The target is a formylmethanofuran dehydrogenase subunit E family protein from Bacteria.

Target sequence: MRTSNFVMTAGMAHRFAKVWVVMAICGFAPAPAGADELATKSAAAGDAATSRSHAGRNEWNRGREPKDWWNEIENRHGHVGPWNVLGYRMGKAILRECKAEWGDHSVVVTSHIPMRMPYSCILDGLAVGTGNSEGRLDLKSAEVASVEFMHISARPVDRSAKGVVLKPNPAFIRKIEGGTVKDLDRFSKDCEDAPEGELFSITSLPPGNAP

Starting binder sequence: MSLKEKAARALTGGDPDVSGAEVFKKIFGVVKDSIKAWIKRNKDNMNPEQKETAEAFKELLKESKK

Folding the sequences together gives this model.
Amino acid sequence: MRTSNFVMTAGMAHRFAKVWVVMAICGFAPAPAGADELATKSAAAGDAATSRSHAGRNEWNRGREPKDWWNEIENRHGHVGPWNVLGYRMGKAILRECKAEWGDHSVVVTSHIPMRMPYSCILDGLAVGTGNSEGRLDLKSAEVASVEFMHISARPVDRSAKGVVLKPNPAFIRKIEGGTVKDLDRFSKDCEDAPEGELFSITSLPPGNAP
Amino acid sequence: MSLKEKAARALTGGDPDVSGAEVFKKIFGVVKDSIKAWIKRNKDNMNPEQKETAEAFKELLKESKK
Repeated sequence: MRTSNFVMTAGMAHRFAKVWVVMAICGFAPAPAGADELATKSAAAGDAATSRSHAGRNEWNRGREPKDWWNEIENRHGHVGPWNVLGYRMGKAILRECKAEWGDHSVVVTSHIPMRMPYSCILDGLAVGTGNSEGRLDLKSAEVASVEFMHISARPVDRSAKGVVLKPNPAFIRKIEGGTVKDLDRFSKDCEDAPEGELFSITSLPPGNAP
Repeated sequence: MSLKEKAARALTGGDPDVSGAEVFKKIFGVVKDSIKAWIKRNKDNMNPEQKETAEAFKELLKESKK
């Protein structure tokens, strides 16, 4: 029984339809309210496929922000280090500055870092701090040539909205780079407790009118 | 590839989300002091790729003074 003619919806170009279906649990694909603007171009849901329950209930990660973010980092990363906590703190600041809710898929976050440890550990902190993920393409990385060039950018999917760039404070980076495994817990707590301005600067970016 | 394009790749990793001229100017401004420190710290110990990157940044720094 094959009734997936709906595959042609991409070719139907903006014929209205609501299709978000994941089988095994019968399809999936709903977008949160903010993502309606992204999806209106070609929602073609044909017949009954739009009724799949997971499709309607998965408004991205809304409502799933962990209460214990430290434990969530540990589950994802295997331990908690200062680079994870820095990423978490930056993720929370990004949500605030972009007026986004945790996990709502309304902001694309890109980490411009050397793609090696320990710098890559920022990504797991950003993931927990924002609810974004690489698999959803709302958490991305791009390799820069040196640690001095590190910065984290965030761009709302609403192209009329301003983005932000966060630049890690060089003094803080030098501090945690200079540590050893014995310093992990202490530097992680320092990063958790520090005022935001000791950790990074925040600068507004002009809106992205065209990608 | 022009020196400006090489510098932009070094800062952005080729990320298209920060490719617009006004956005890049803001990014460069945010990272500018770190770029200067990087050039100073490595001036006597650069491999050929780093030398090209440093020259590209020096050109952007000269233009930012205008």

Nothing here was measured at the bench: the structures and the effects on binding are all computational predictions.

## Trial 1: valine 23 to alanine, serine 34 to aspartate

Both swaps were made together on the starting design, in the binder's second helix. The pair is a better predicted binder, and both changes were carried forward. Valine 23 had rested against the target's Leu205 and Pro206; the smaller alanine kept only Pro206. Serine 34 had touched the target's Glu148. Aspartate stayed beside Glu148 and added a salt bridge to the target's Lys167, a match of opposite charges that may account for some of the gain. Because the swaps came together, this trial cannot divide the credit between them.

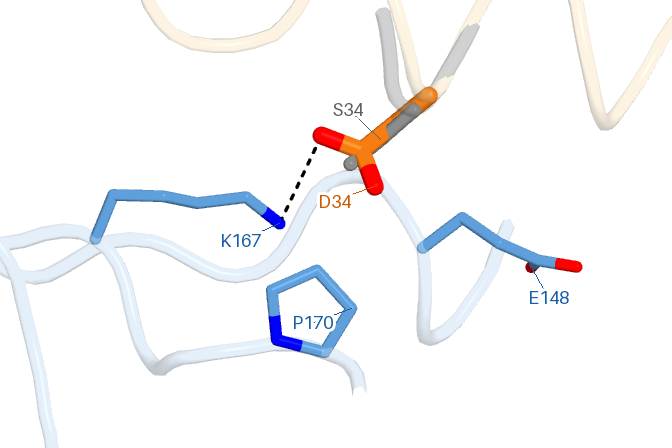
Serine 34 to aspartate, with the old side chain in gray, the new one in orange and the target's Glu148, Lys167 and Pro170 in blue. Here and below, any dashes link polar atoms that lie close in one sampled model; the text counts only contacts that most of the models share.

## Trial 2: aspartate 34 to glutamate

This swap lengthened the new acid by one carbon and kept its negative charge. It ranks far lower than the running best and was dropped. Aspartate 34 had sat against the target's Glu148 while bridging to Lys167. With glutamate, the modelling gave no reliable placement of the binder, so there are no new contacts to compare. The charge was unchanged, so the likelier problem is the extra length, perhaps because it brings the acid into an awkward position near the target's own Glu148.

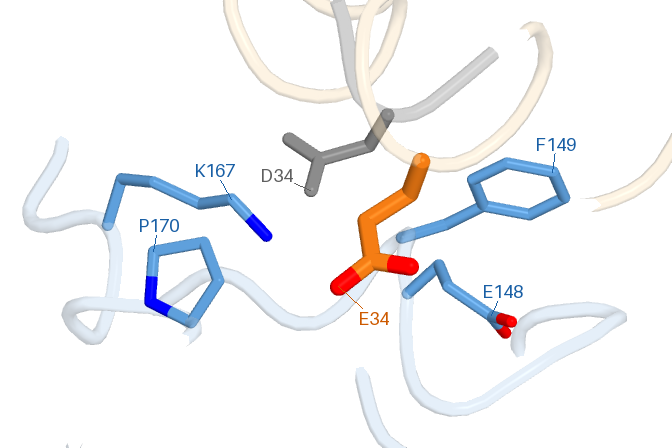
Aspartate 34 to glutamate, laid onto the earlier design's pose, near the target's Glu148, Phe149, Lys167 and Pro170.

## Trial 3: valine 30 to isoleucine

Position 30 is also in helix 2, one turn before aspartate 34. The predicted effect of the swap is positive, and isoleucine became part of the running best. Valine had lain against the target's Lys167 and Thr203. Isoleucine kept Lys167 and reached Val165, although the contact with Thr203 no longer registered. One extra carbon probably gives a better greasy fit against Val165 and the carbon chain of Lys167. Aspartate 34 also came into contact with the target's Phe149.

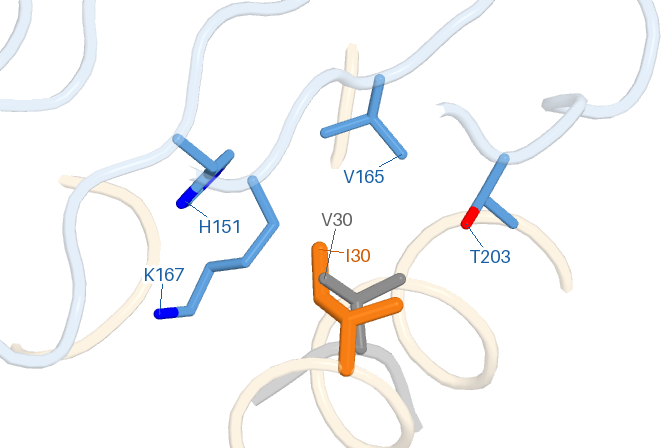
Valine 30 to isoleucine, near the target's His151, Val165, Lys167 and Thr203.

## Trial 4: valine 18 to alanine

Valine 18 lies in the loop leading into helix 2. Trimming it to alanine is predicted to be strongly deleterious, so valine stayed. The valine had rested on the target's His112, and alanine made no lasting contact with the target at all. Contacts elsewhere went too: alanine 23 with Pro206, isoleucine 27 with Val165, and aspartate 34 with Phe149. The simplest reading is that alanine is too small to fill the space beside His112.

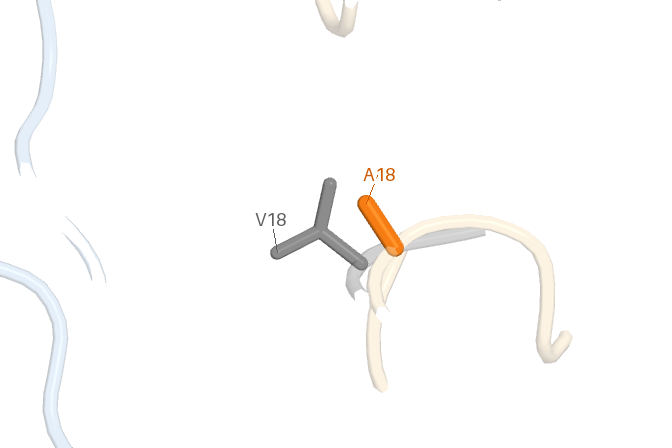
Valine 18 to alanine, with the earlier binder laid onto the new pose; no target residue is close enough to be drawn.

## Trial 5: isoleucine 27 to glutamate, asparagine 42 to glycine

These two swaps, both in helix 2, were tried together. The double variant is a far poorer predicted binder, and neither change was kept. Isoleucine 27 had been in greasy contact with the target's His151 and Val165, whereas asparagine 42 had no steady contact with the target. The variant had no dependable modelled pose. Placing a charged acid where isoleucine met Val165 is a plausible cause, but glycine can also loosen a helix, and the trial does not separate the two.

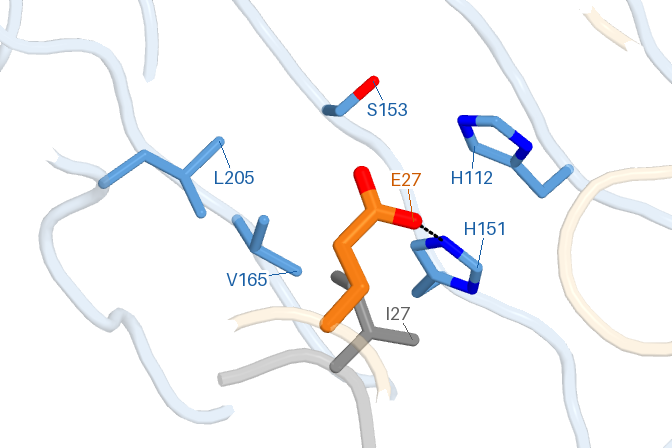
Isoleucine 27 to glutamate, near the target's His112, His151, Ser153, Val165 and Leu205.

## Trial 6: isoleucine 30 to phenylalanine

Here the isoleucine gained in trial 3 was exchanged for a larger, aromatic side chain. The variant ranks lower than the running best, and isoleucine was retained. Phenylalanine touched more of the target, keeping Val165 and Lys167 and adding Leu166, Ser201, Ile202 and Thr203. Meanwhile, lysine 26 lost its contact with Leu205 and aspartate 34 its contact with Phe149. The ring may simply be too bulky for its neighbors to keep their places, which would explain why a wider contact did not mean better predicted binding.

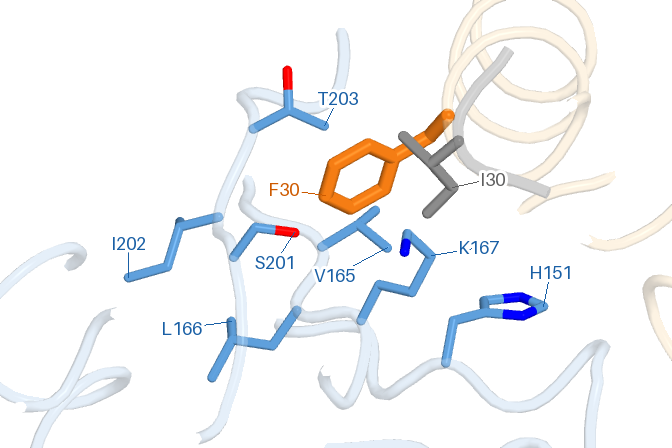
Isoleucine 30 to phenylalanine, near the target's His151, Val165, Leu166, Lys167, Ser201, Ile202 and Thr203.

## Trial 7: aspartate 34 to serine

This swap restored the starting residue at position 34 while leaving the other accepted changes in place. It is a poorer predicted binder, so aspartate stayed. Serine's side chain made a hydrogen bond to the backbone of the target's Glu148, but the salt bridge to Lys167 and the contact with Phe149 were gone. The lost charge pairing is the likely reason. The trial also isolates position 34: in this background, aspartate is preferred to serine, which supports its having helped in trial 1.

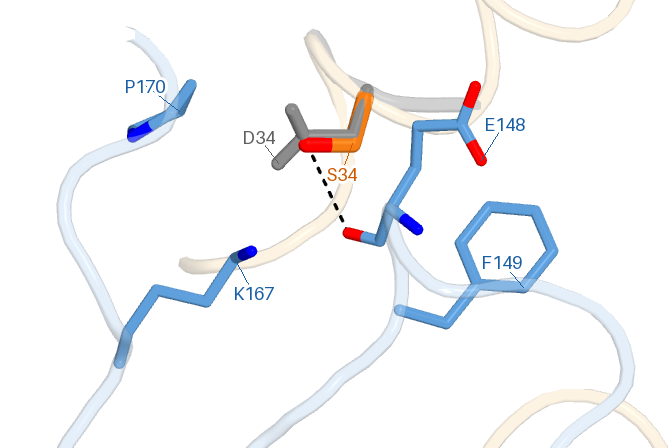
Aspartate 34 to serine, near the target's Glu148, Phe149, Lys167 and Pro170.

## Trial 8: arginine 41 to alanine

Arginine 41 sits toward the far end of helix 2. Cutting it back to alanine is predicted to be deleterious, and arginine was kept. It had formed a salt bridge with the target's Glu148; alanine, short and uncharged, had no steady contact. The backbone pairing between the binder's glycine 13 and the target's Glu143 also disappeared, as did aspartate 34's contact with Phe149. Loss of the positive charge facing Glu148 is the most direct explanation.

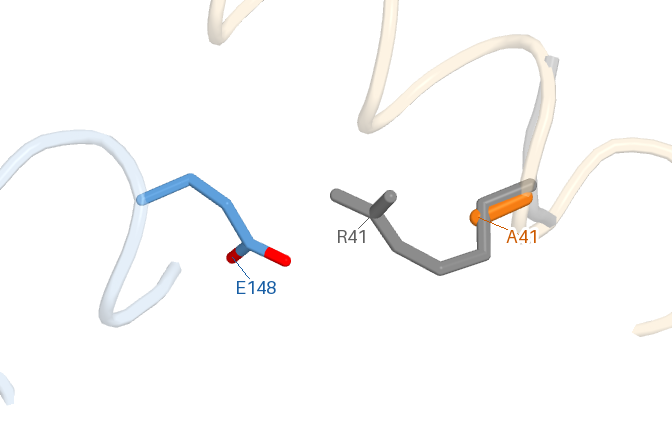
Arginine 41 to alanine, near the target's Glu148.

## Trial 9: aspartate 17 to asparagine

Aspartate 17 is in the loop before helix 2. Asparagine is nearly the same size but neutral, and the variant ranks far lower, so the swap was not adopted. Both residues touched the target's Arg155 and made a backbone hydrogen bond to it. What changed at this position was the charge, and a negative group beside a positive arginine is probably worth keeping. Nearby, aspartate 15 lost its hydrogen bond to the target's His112, and valine 18 lost its contact there.

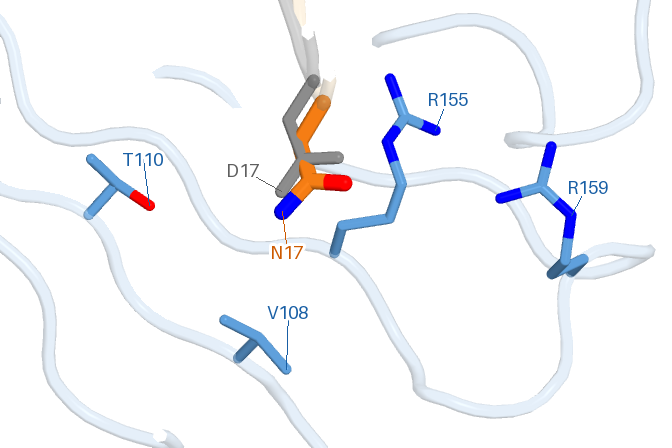
Aspartate 17 to asparagine, near the target's Val108, Thr110, Arg155 and Arg159.

## Trial 10: isoleucine 30 to glutamate

Position 30 was tested again, this time with an acid. The predicted effect is strongly negative, and isoleucine remained in the running best. It had been nestled against the target's Val165 and the chain of Lys167. The glutamate variant produced no pose that could be trusted. Although Lys167 is positively charged and might seem to invite an acid, burying a charge against Val165 is probably costly.

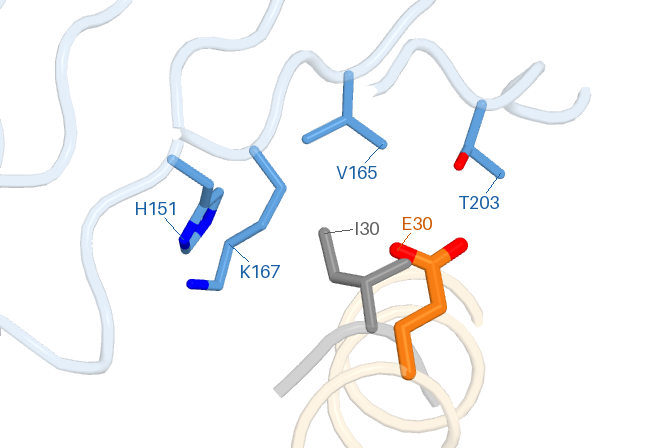
Isoleucine 30 to glutamate, laid onto the earlier design's pose, near the target's His151, Val165, Lys167 and Thr203.

## Trial 11: aspartate 34 to asparagine

This swap kept the approximate shape of aspartate 34 and removed its charge. The result is a much poorer predicted binder, and aspartate was retained. Asparagine's side chain made a hydrogen bond to the backbone of the target's Glu148, much as serine's had, but the salt bridge to Lys167 and the contact with Phe149 were lost. Aspartate 17 picked up a salt bridge to the target's Lys140, which evidently did not compensate. The missing charge opposite Lys167 again looks like the main cause.

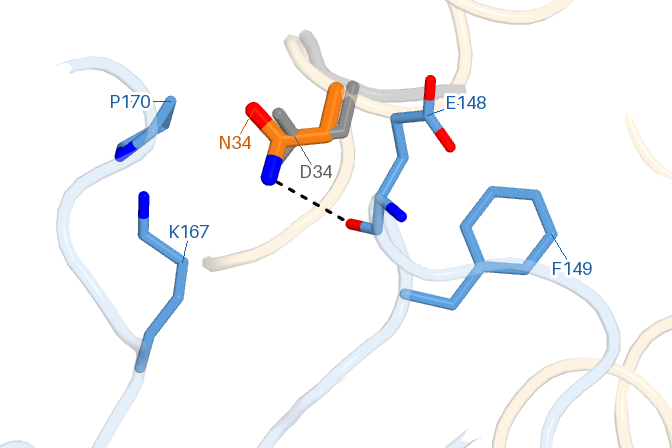
Aspartate 34 to asparagine, near the target's Glu148, Phe149, Lys167 and Pro170.

## Trial 12: aspartate 17 to methionine

Methionine put a long, greasy side chain where the loop acid had been. The variant ranks lower than the running best, and aspartate stayed. Methionine kept the contact and backbone hydrogen bond with the target's Arg155 and added a contact with Val108. Valine 18 lost its contact with His112, however, and glutamate 22 its contact with Pro206. As with asparagine, the likely weakness is that no negative charge is left to face the target's basic residues.

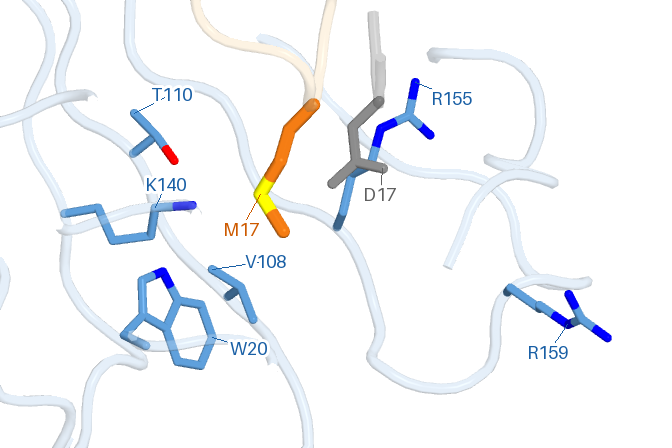
Aspartate 17 to methionine, near the target's Trp20, Val108, Thr110, Lys140, Arg155 and Arg159.

## Trial 13: isoleucine 30 to alanine

This swap shrank the side chain at position 30. It is predicted to be highly deleterious, and isoleucine was kept. In place of the contacts with the target's Val165 and Lys167, alanine managed only a faint touch on Lys167 and Thr203. Some contacts appeared elsewhere, including a salt bridge from aspartate 17 to Lys140 and a contact between tryptophan 38 and Glu148, but they did not rescue the ranking. Alanine is probably too small to cover this greasy patch.

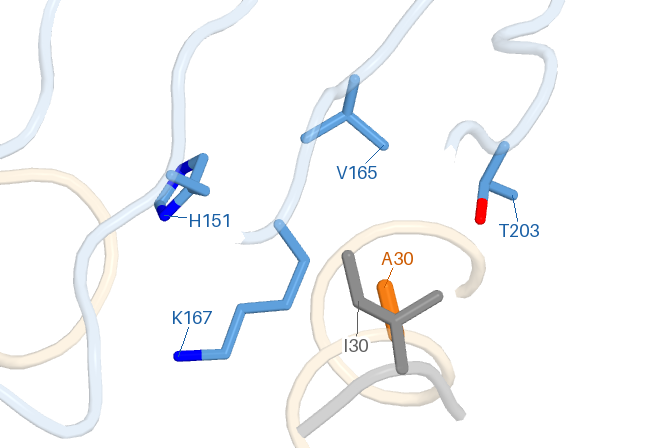
Isoleucine 30 to alanine, near the target's His151, Val165, Lys167 and Thr203.

## Trial 14: alanine 10 to methionine

Alanine 10, in the first helix, meets the target through its backbone. Methionine there makes a poorer predicted binder, and the swap was set aside. The backbone hydrogen bond to the target's Ala145 survived, and the longer side chain gained a contact with that same residue. The neighboring backbone pairing between glycine 13 and the target's Glu143 was lost. Methionine's bulk may have disturbed this close backbone approach.

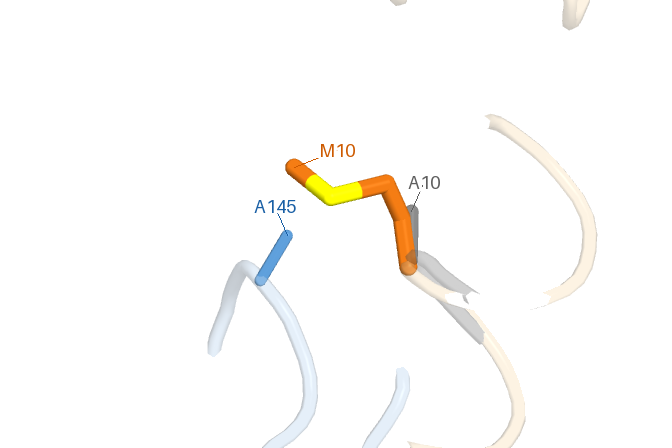
Alanine 10 to methionine, near the target's Ala145.

## Trial 15: valine 31 to histidine

Valine 31, in helix 2, gave way to a polar, aromatic residue. The variant ranks higher, and histidine joined the running best. Valine had touched the target's Phe149 and Lys167. Histidine kept both, added His151, and made hydrogen bonds to the backbone of Phe149 and to His151 and Lys167. These polar links, which valine cannot make, probably explain the gain, even though three loop residues, aspartates 15 and 17 and valine 18, each lost a contact.

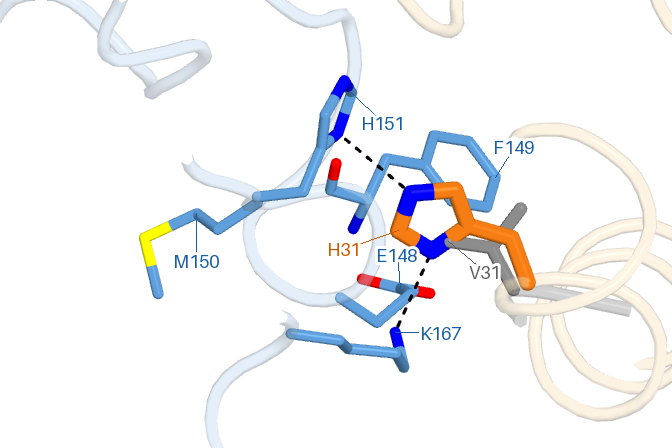
Valine 31 to histidine, near the target's Glu148, Phe149, Met150, His151 and Lys167.

## Trial 16: threonine 12 to histidine, tryptophan 38 to phenylalanine

This pair joined a change near the end of helix 1 to one in helix 2. Together they are predicted to be severely deleterious, and neither was kept. Threonine 12 had only grazed the target around His112, Ala142, Glu143, Val144 and His151, while tryptophan 38 had lain against Phe149. No credible pose emerged for the variant. A bulkier residue at 12 or a smaller ring at 38 could be responsible; the trial cannot say which.

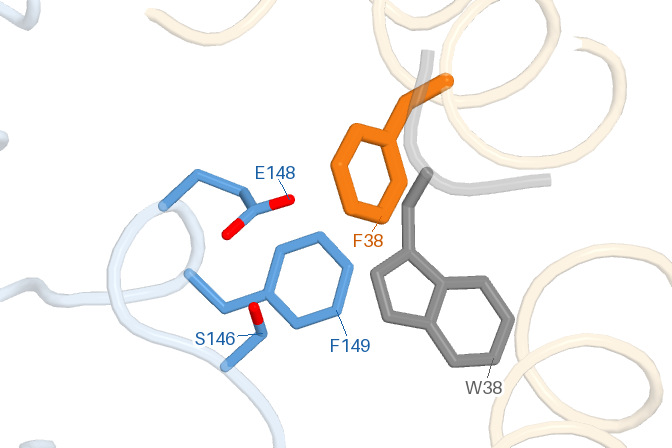
Tryptophan 38 to phenylalanine, laid onto the earlier design's pose, near the target's Ser146, Glu148 and Phe149.

## Trial 17: phenylalanine 57 to methionine

Phenylalanine 57 is in the third helix. Methionine in its place is a far poorer predicted binder, so the aromatic residue stayed. Both side chains touched the target's Phe149, so the contact list alone does not explain the size of the drop. Losing the ring-to-ring contact may matter, and the backbone pairing between glycine 13 and Glu143 was lost as well.

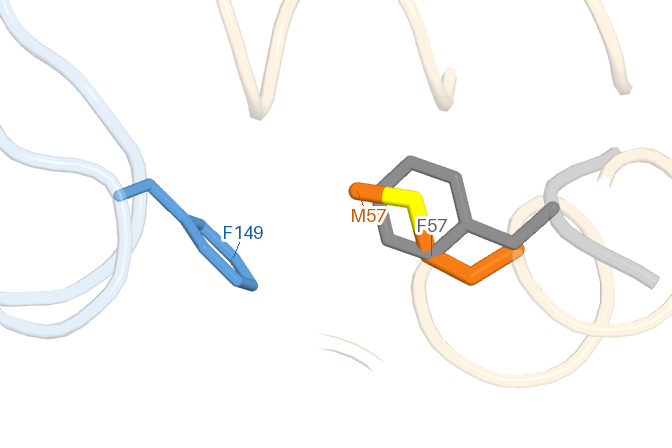
Phenylalanine 57 to methionine, near the target's Phe149.

## The overall best

The best design is the one reached in trial 15. It differs from the start by alanine 23, isoleucine 30, histidine 31 and aspartate 34, and it ranks far higher than the starting design.

Final binder sequence: MSLKEKAARALTGGDPDVSGAEAFKKIFGIHKDDIKAWIKRNKDNMNPEQKETAEAFKELLKESKK

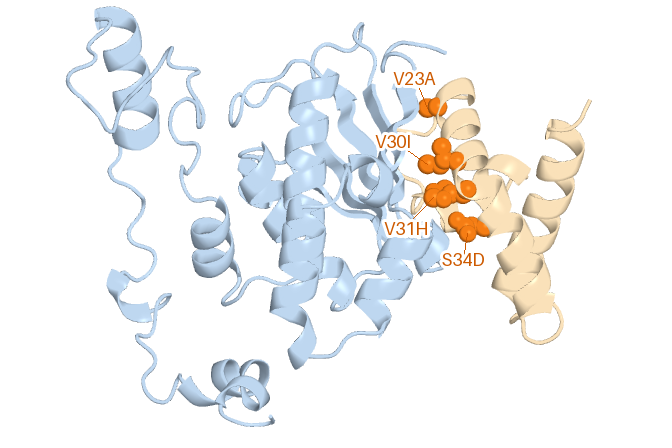
The whole final complex, with the target in pale blue, the binder in pale orange and the side chains that differ from the start as orange spheres.

## What this target wants from a binder

The predictions favor a second helix that combines a greasy face with well-placed charges. Position 30 wants a mid-sized aliphatic side chain against Val165 and Lys167: isoleucine outranked valine, alanine, phenylalanine and glutamate. Position 34 wants a short acid facing Lys167; the neutral serine and asparagine fell behind, and so did the longer glutamate. Position 31 favors histidine over valine, and position 41 favors arginine, opposite Glu148.

In the loop, position 17 wants aspartate near Arg155 and Lys140, and position 18 needs more bulk than alanine beside His112. Phe149 is a central greasy surface, met by leucine 11, isoleucine 35, tryptophan 38 and phenylalanine 57; of these, only 57 was tested alone, and it favored the aromatic ring over methionine. At position 10, small alanine is preferred to methionine where the backbone runs close to Ala145.

The things to avoid are a charge at position 30, loss of charge at 17, 34 or 41, and the assumption that more contacts mean a better binder. Some points remain open: alanine 23 was never tested apart from aspartate 34, and the paired trials leave positions 12, 27, 38 and 42 unresolved.